# A nanobody against a Vibrio sulphur carrier protein

How does a binder grip a surface where oily side chains lie among lysines and glutamates? It must cover the hydrocarbon without leaving a charge buried and unpaired. That is the problem posed by this site on the sulphur carrier protein of Vibrio tapetis. Every structure and outcome here is a computed prediction, and nothing has been assayed.

Target sequence: MSIEIVINGKPVALTGVLLVEEMLEKLELSSSGCALAINGDIIPRGQWRDVSVNQGDEISLFQAIAGG

Starting nanobody: QVQLVESGGGLVQTGGSLRLSCAASGRTDSIKYMGWFRQAPGKEREFVSSITSDGVFMFYANSVKGRFTISRDNAKNTVYLQMNSLKAEDTAVYYCAAPRRILFFDDDPDEYNYWGQGTQVTVSS

In silico complex, binder last:
Amino acid sequence: MSIEIVINGKPVALTGVLLVEEMLEKLELSSSGCALAINGDIIPRGQWRDVSVNQGDEISLFQAIAGG
Amino acid sequence: QVQLVESGGGLVQTGGSLRLSCAASGRTDSIKYMGWFRQAPGKEREFVSSITSDGVFMFYANSVKGRFTISRDNAKNTVYLQMNSLKAEDTAVYYCAAPRRILFFDDDPDEYNYWGQGTQVTVSS
Repeated sequence: MSIEIVINGKPVALTGVLLVEEMLEKLELSSSGCALAINGDIIPRGQWRDVSVNQGDEISLFQAIAGG
Repeated sequence: QVQLVESGGGLVQTGGSLRLSCAASGRTDSIKYMGWFRQAPGKEREFVSSITSDGVFMFYANSVKGRFTISRDNAKNTVYLQMNSLKAEDTAVYYCAAPRRILFFDDDPDEYNYWGQGTQVTVSS
């Protein structure tokens, strides 16, 4: 079973429901210093293990330090 | 050190379907992410779709969402692109590509290290 979300304006399908922390780990971003918003709301790093990624979420990922 | 070979291209009418395959061989253990780009004559190469090696994330360009489905068969090291409801603007050479392991999601072709030769898809009315 998969859910459909949007990440940085791009459609993404996921298999299963993930916590934000799990999503970032699987994308290899958990230690990168990125910032994250879901549906326009900034999700603080301390809440990443408590917030799920759900069907229809619009996720914005920002590097904490902009690329060079 | 990694070879990517596309197949499944051809001529199809508008509204039709095609299924592209990309077989990976060589040192594929470092490949975490495979995807498809396409290039129409006179245009820049553009991102189409990608899938992580564990199959958890599948990314799509907005222009193909709902019409194209990416999938993979890990036993064969092969990624598939099922293209439905094809339109004339889908006409292009489709390239399979793989970046180095650390790319998150990247629609910039300059971030991809391995490329296939391409397979032609032509959609006629």

Numbering runs sequentially along each chain, without an antibody scheme. At the start, the binder's CDR2 and adjoining framework pair backbone to backbone with target P11, A13 and T15, while CDR3 reaches target K10, L27, L29 and L61. Each trial alters the binder and is compared with the incumbent, the best design so far.

## The charged rim

Trial 1. Binder V56, in CDR2, makes a backbone hydrogen bond with target T15 and leans against target K26. Is the V56->D variant predicted to bind more tightly than the starting design?

Result: Yes, more tightly, and it becomes the incumbent. Aspartate keeps the backbone bond, adds a hydrogen bond to T15 and forms a salt bridge with K26. The gain probably comes from giving these polar neighbours a partner.

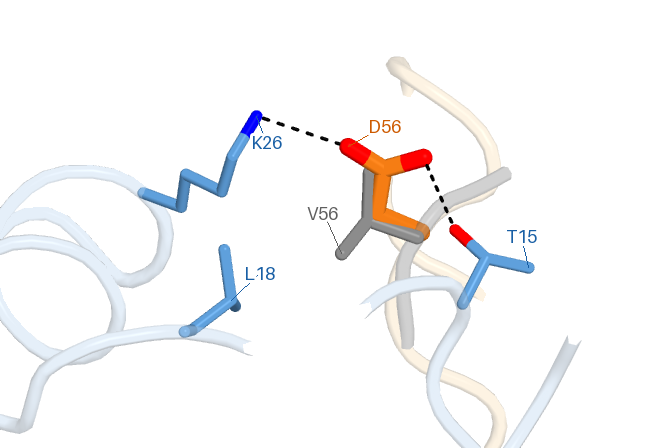
V56->D beside target T15, L18 and K26, with the old side chain gray, the new one orange and target residues blue. Here and below, any dashes link polar atoms that lie close in one sampled model; only those that persist from model to model count as bonds in the text.

Trial 2. K32, in CDR1, only grazes target E28. Is K32->R a gain-of-affinity substitution in the model?

Result: No, it reduces predicted affinity, so K32 stays. Arginine does rest against E28 and form a salt bridge, so the contacts do not explain the loss. An exposed ion pair may fail to repay the cost of displacing water.

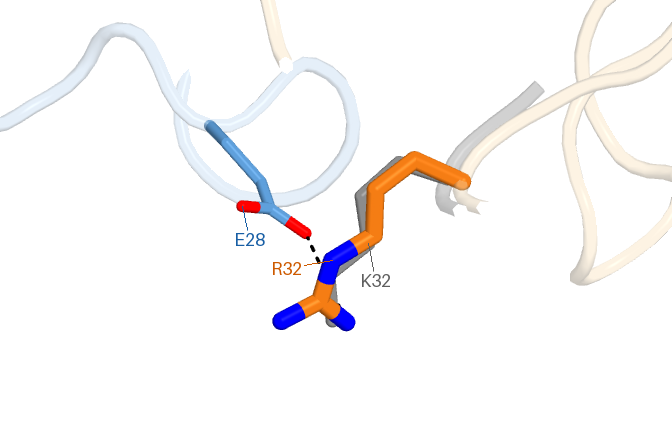
K32->R with target E28.

## The aromatic side chains of CDR2

Trial 3. F59 lies against target V12 and L27. Is F59->D expected to be deleterious to binding?

Result: Yes, severely, and it is discarded. The model finds no reliable way to dock the variant. A carboxylate would presumably shed water here and find only hydrocarbon in return.

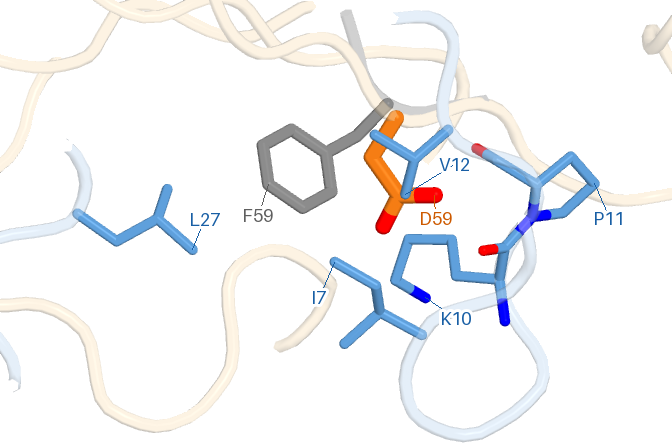
F59->D, laid onto the incumbent's pose, near target I7, V12 and L27.

Trial 4. Tryptophan offers a larger ring to the same target V12 and L27. Should the F59->W variant bind more tightly than the incumbent?

Result: No, far less tightly by prediction, so F59 remains. The placement of the binder is again uncertain. Aromatic character is apparently not enough, and the indole may be too bulky.

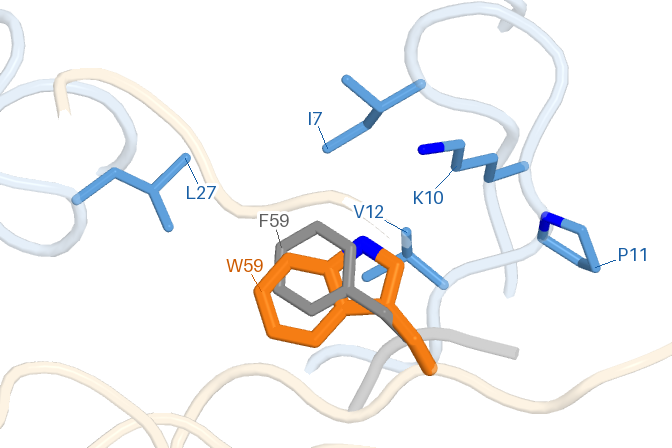
F59->W among target I7, K10, P11, V12 and L27.

Trial 5. F57 nestles among target L14, M23, K26 and L27. Does F57->Y bring a predicted gain of affinity?

Result: No, it brings a large loss and is dropped. No trustworthy complex emerges. Tyrosine adds only a hydroxyl, which suggests that this mostly oily pocket lacks either room or a partner for it.

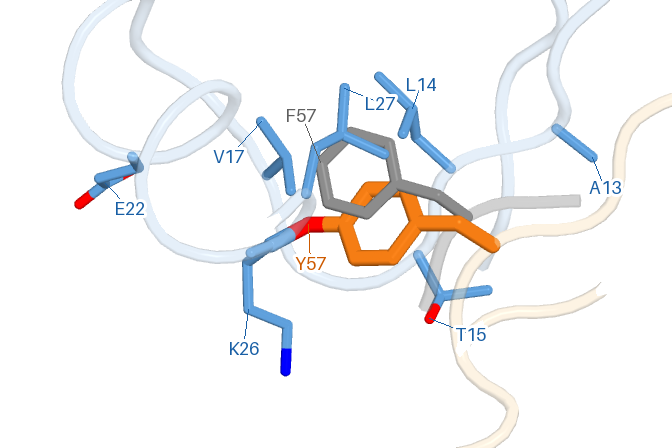
F57->Y with target L14, E22, K26 and L27.

Trial 6. Glutamine would replace that ring, between target L14, M23, K26 and L27, with a flexible amide. Is F57->Q deleterious in the model?

Result: Yes, strongly, and F57 stays. This variant also lacks a dependable binding position. Since glutamine is smaller than phenylalanine, polarity is a likelier culprit than crowding.

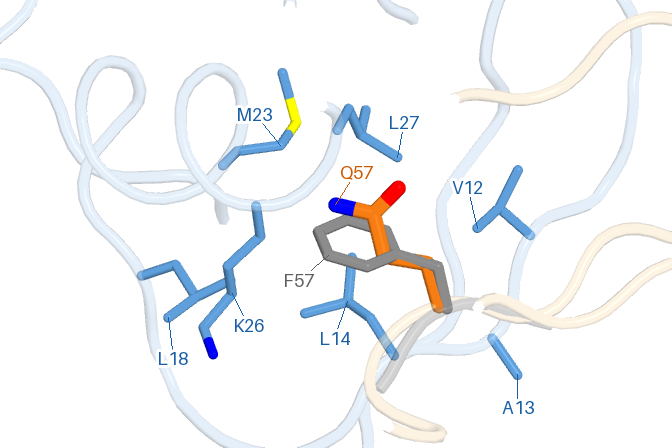
F57->Q, laid onto the incumbent's pose, among target L14, M23, K26 and L27.

Trial 7. F57 still occupies that pocket, and F105, in CDR3, touches target K10. Is the F57->I/F105->E variant predicted to bind more tightly than the incumbent?

Result: Yes, far more tightly, and both substitutions are carried forward. I57 keeps the pocket contacts and adds target L18, while E105 has no lasting partner. Binder D56 now lies against K26, and binder F104 reaches target F62 and Q63. A compact, branched side chain may let the binder settle closer, but neither substitution is tested alone, so they share the credit.

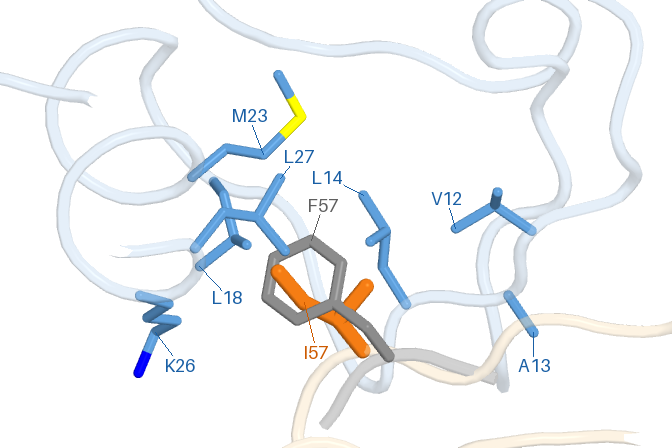
F57->I among target L14, L18, M23, K26 and L27.

## Around target E28

Trial 8. I102, in CDR3, rests against target E28. Is I102->V a gain-of-affinity substitution in the model?

Result: No, predicted affinity is essentially unchanged, and I102 is kept. Valine touches both L27 and E28 of the target, so the extra carbon of isoleucine seems dispensable.

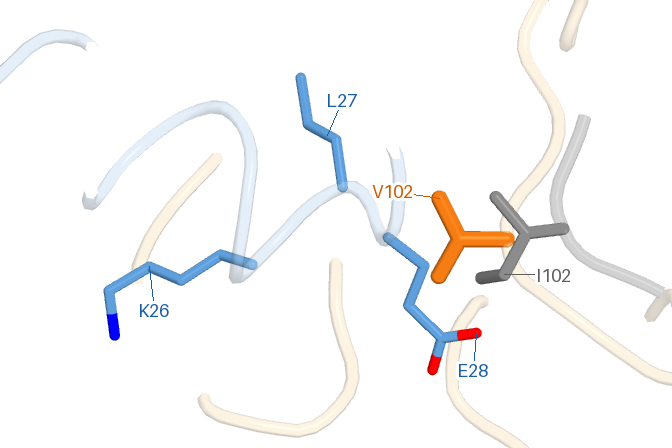
I102->V beside target K26, L27 and E28.

Trial 9. Binder D29, in CDR1, has no persistent contact with the target. Is D29->S expected to be deleterious?

Result: No, it is predicted to be neutral, and the incumbent stands. Serine also stays clear of the target. Binder K32 loses target E28 and binder F104 loses target F62, which suggests that those contacts contribute little.

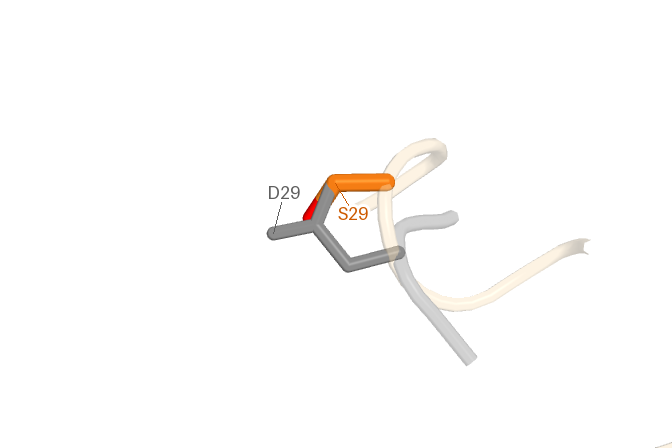
D29->S, with no target residue close enough to draw.

## CDR2 in paired substitutions

Trial 10. D54 lies against target K26 and forms a salt bridge with it, while F59 covers target V12 and L27. Should the D54->E/F59->I variant bind more tightly than the incumbent?

Result: No, far less tightly in the model, and neither substitution is kept. E54 retains the bridge but not the close packing, and I59 touches target K10 and V12 but misses L27. The extra bond from binder D56 to T15 goes too, as do the K32 and F104 contacts with target E28 and F62. Losing the ring's reach is a plausible cause, though E54 may share the blame.

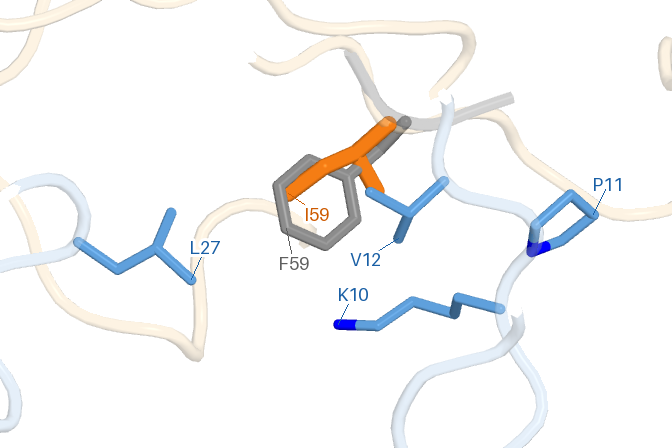
F59->I near target K10, P11, V12 and L27.

Trial 11. I57 contacts target L14, L18, M23, K26 and L27, the last of which F59 also touches, along with V12. Does I57->Y/F59->A, enlarging one and shrinking the other, raise predicted affinity?

Result: No, it lowers it greatly and is rejected. The model cannot place the binder with confidence. Any room freed by alanine apparently fails to accommodate tyrosine, and removing the F59 ring may carry its own cost.

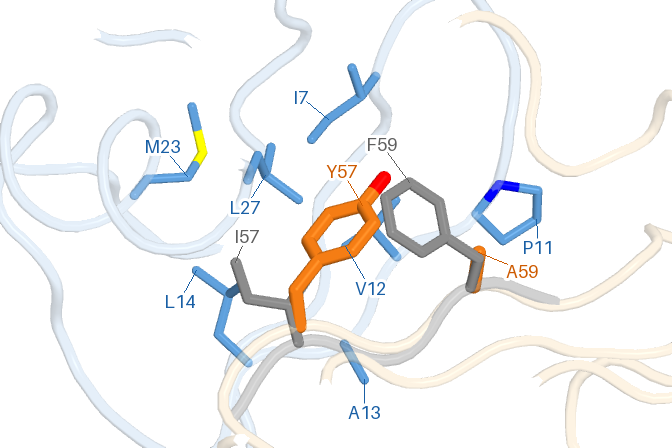
I57->Y/F59->A, laid onto the incumbent's pose, near target V12, L14, M23 and L27.

## The CDR3 loop

Trial 12. L103 makes no steady contact with the target. Is L103->P deleterious to modelled binding?

Result: No, it is advantageous, and the variant becomes the incumbent. Proline has no lasting contact either, but its neighbour I102 now reaches target L27, while binder K32 leaves target E28. Proline restricts the backbone and may hold the loop in a shape suited to binding.

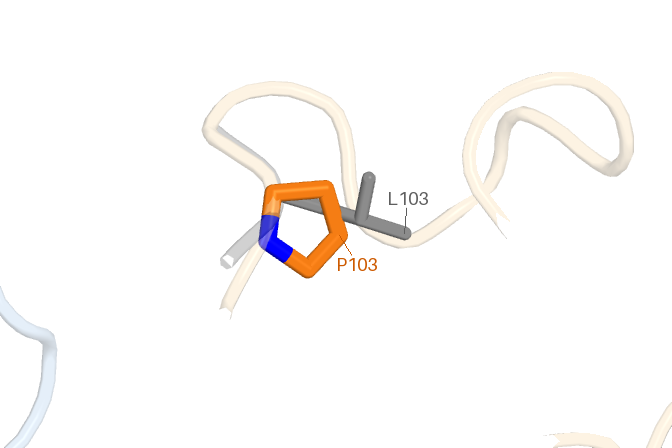
L103->P, with no target residue near enough to show.

Trial 13. I102 now lies against target L27 and E28. Is the I102->L variant predicted to bind more tightly than the incumbent?

Result: No, less tightly, so I102 stays. Leucine touches the same residues, leaving the loss unexplained by contacts. Isoleucine and the tolerated valine both branch at the beta carbon, a shape this loop may prefer.

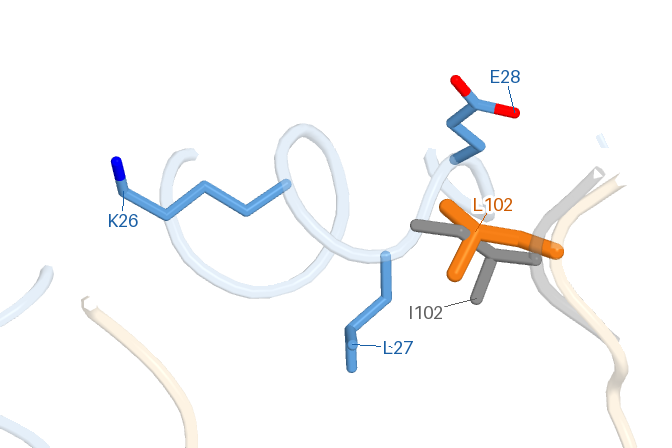
I102->L beside target K26, L27 and E28.

## The T15 and K26 region

Trial 14. D56 hydrogen-bonds to target T15 and pairs its charge with target K26, while I102 meets target L27 and E28. Is D56->G/I102->V a gain of affinity in the model?

Result: No, it reduces predicted affinity and is set aside. Glycine keeps only the backbone bond to T15. V102 holds its contacts and adds a backbone hydrogen bond to E28, and binder D106 touches target K10. Since I102->V was neutral in an earlier design, the missing side chain at 56 is the likelier cause.

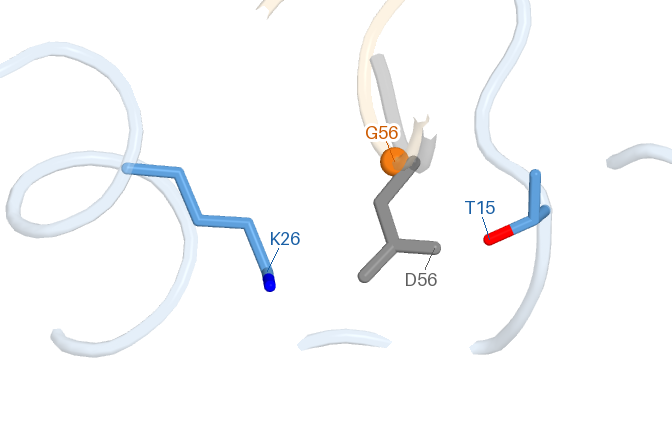
D56->G with target T15 and K26.

Trial 15. D56 still engages target T15 and K26, whereas R100, in CDR3, has no regular partner. Is D56->V/R100->K expected to be deleterious?

Result: No, it is predicted to be neutral, and the incumbent is retained. Valine gives up the salt bridge and extra hydrogen bond but lies against target L18 and K26, while K100 stays out of contact. Aspartate's advantage in trial 1 may therefore depend on context, with packing now compensating, although K100 could also contribute.

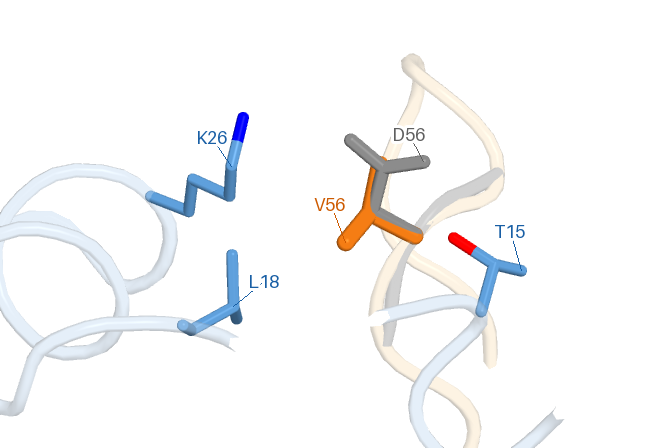
D56->V beside target T15, L18 and K26.

Trial 16. I57 sits among target L14, L18, M23, K26 and L27. Should its isomer, in the I57->L variant, bind more tightly?

Result: No, less tightly by prediction, and I57 stays. Leucine loses L18 and M23, and binder D56 loses its extra bond to T15, although binder F59 and D106 gain contact with target K10. The pocket seems to select for shape as well as oiliness.

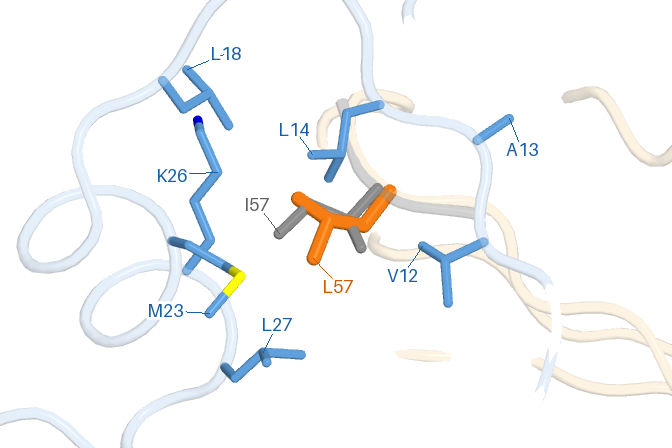
I57->L among target L14, L18, M23, K26 and L27.

## The C-terminal part of CDR3

Trial 17. N113 has no sustained contact with the target. Is N113->D a gain-of-affinity substitution in the model?

Result: No, predicted affinity is about the same, so N113 is kept. Aspartate finds no partner, and binder F104 loses target L29. The added charge is probably too remote to matter.

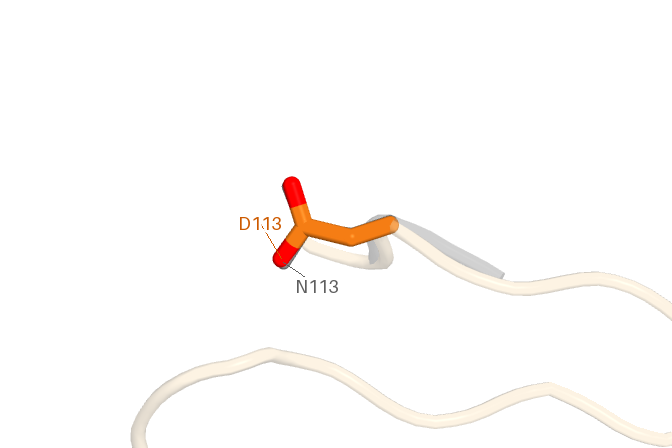
N113->D, with no target residue within drawing range.

Trial 18. D106 forms a salt bridge with target K10, and D110 has no steady partner. Is D106->P/D110->E deleterious to predicted binding?

Result: No, it is advantageous, and both substitutions are kept. P106 lies against K10, as binder F59 now does, while E110 remains out of contact. Proline may stiffen the loop and cover the lysine's hydrocarbon stem while binder D107 pairs with its charge, but its effect is not separated from that of E110.

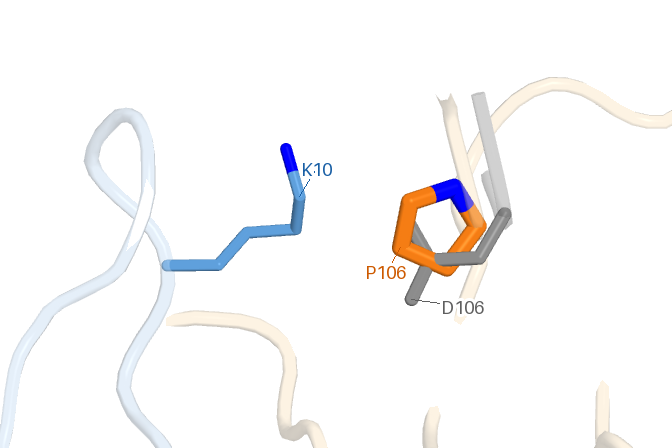
D106->P with target K10.

## The whole interface

The best design carries V56->D/F57->I/L103->P/F105->E/D106->P/D110->E. It is predicted to bind far better than the start, with a confidently modelled interface.

Final sequence: QVQLVESGGGLVQTGGSLRLSCAASGRTDSIKYMGWFRQAPGKEREFVSSITSDGDIMFYANSVKGRFTISRDNAKNTVYLQMNSLKAEDTAVYYCAAPRRIPFEPDDPEEYNYWGQGTQVTVSS

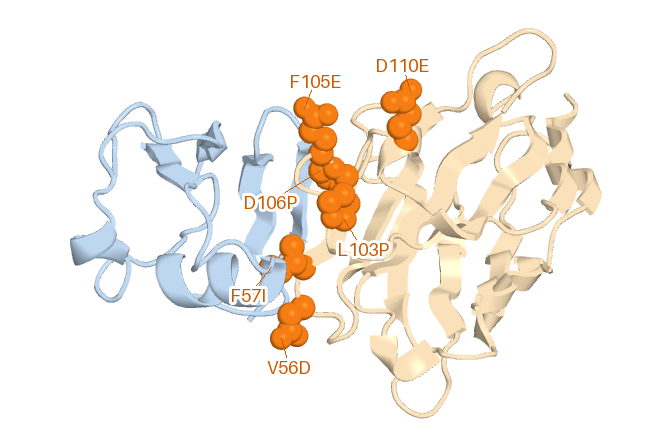
The final complex, with the target pale blue, the binder pale orange and the side chains that differ from the start as orange spheres.

What does this target want? The predictions favor a strand pairing, from binder 56, 58 and 60 to target T15, A13 and P11, supported by closely fitted hydrophobic side chains. Position 57 does best with isoleucine against target L14, M23, K26 and L27, and position 59 with phenylalanine against target I7, K10, V12 and L27.

At the rim, the favored design sets D54 and D56 against target K26, and D107 against target K10, though valine can serve at 56. In CDR3 it has a beta-branched residue at 102, proline at 103 and, less certainly, proline at 106. F104, never varied, covers target L29, L61, F62 and Q63.

The predictions argue against polar side chains at 57, any of the tested replacements for F59, leucine at 57 or 102, and probably glycine at 56. They also caution against judging by salt bridges alone, since the design that gains one through R32 fares worse and the design that gives one up at 106 fares better.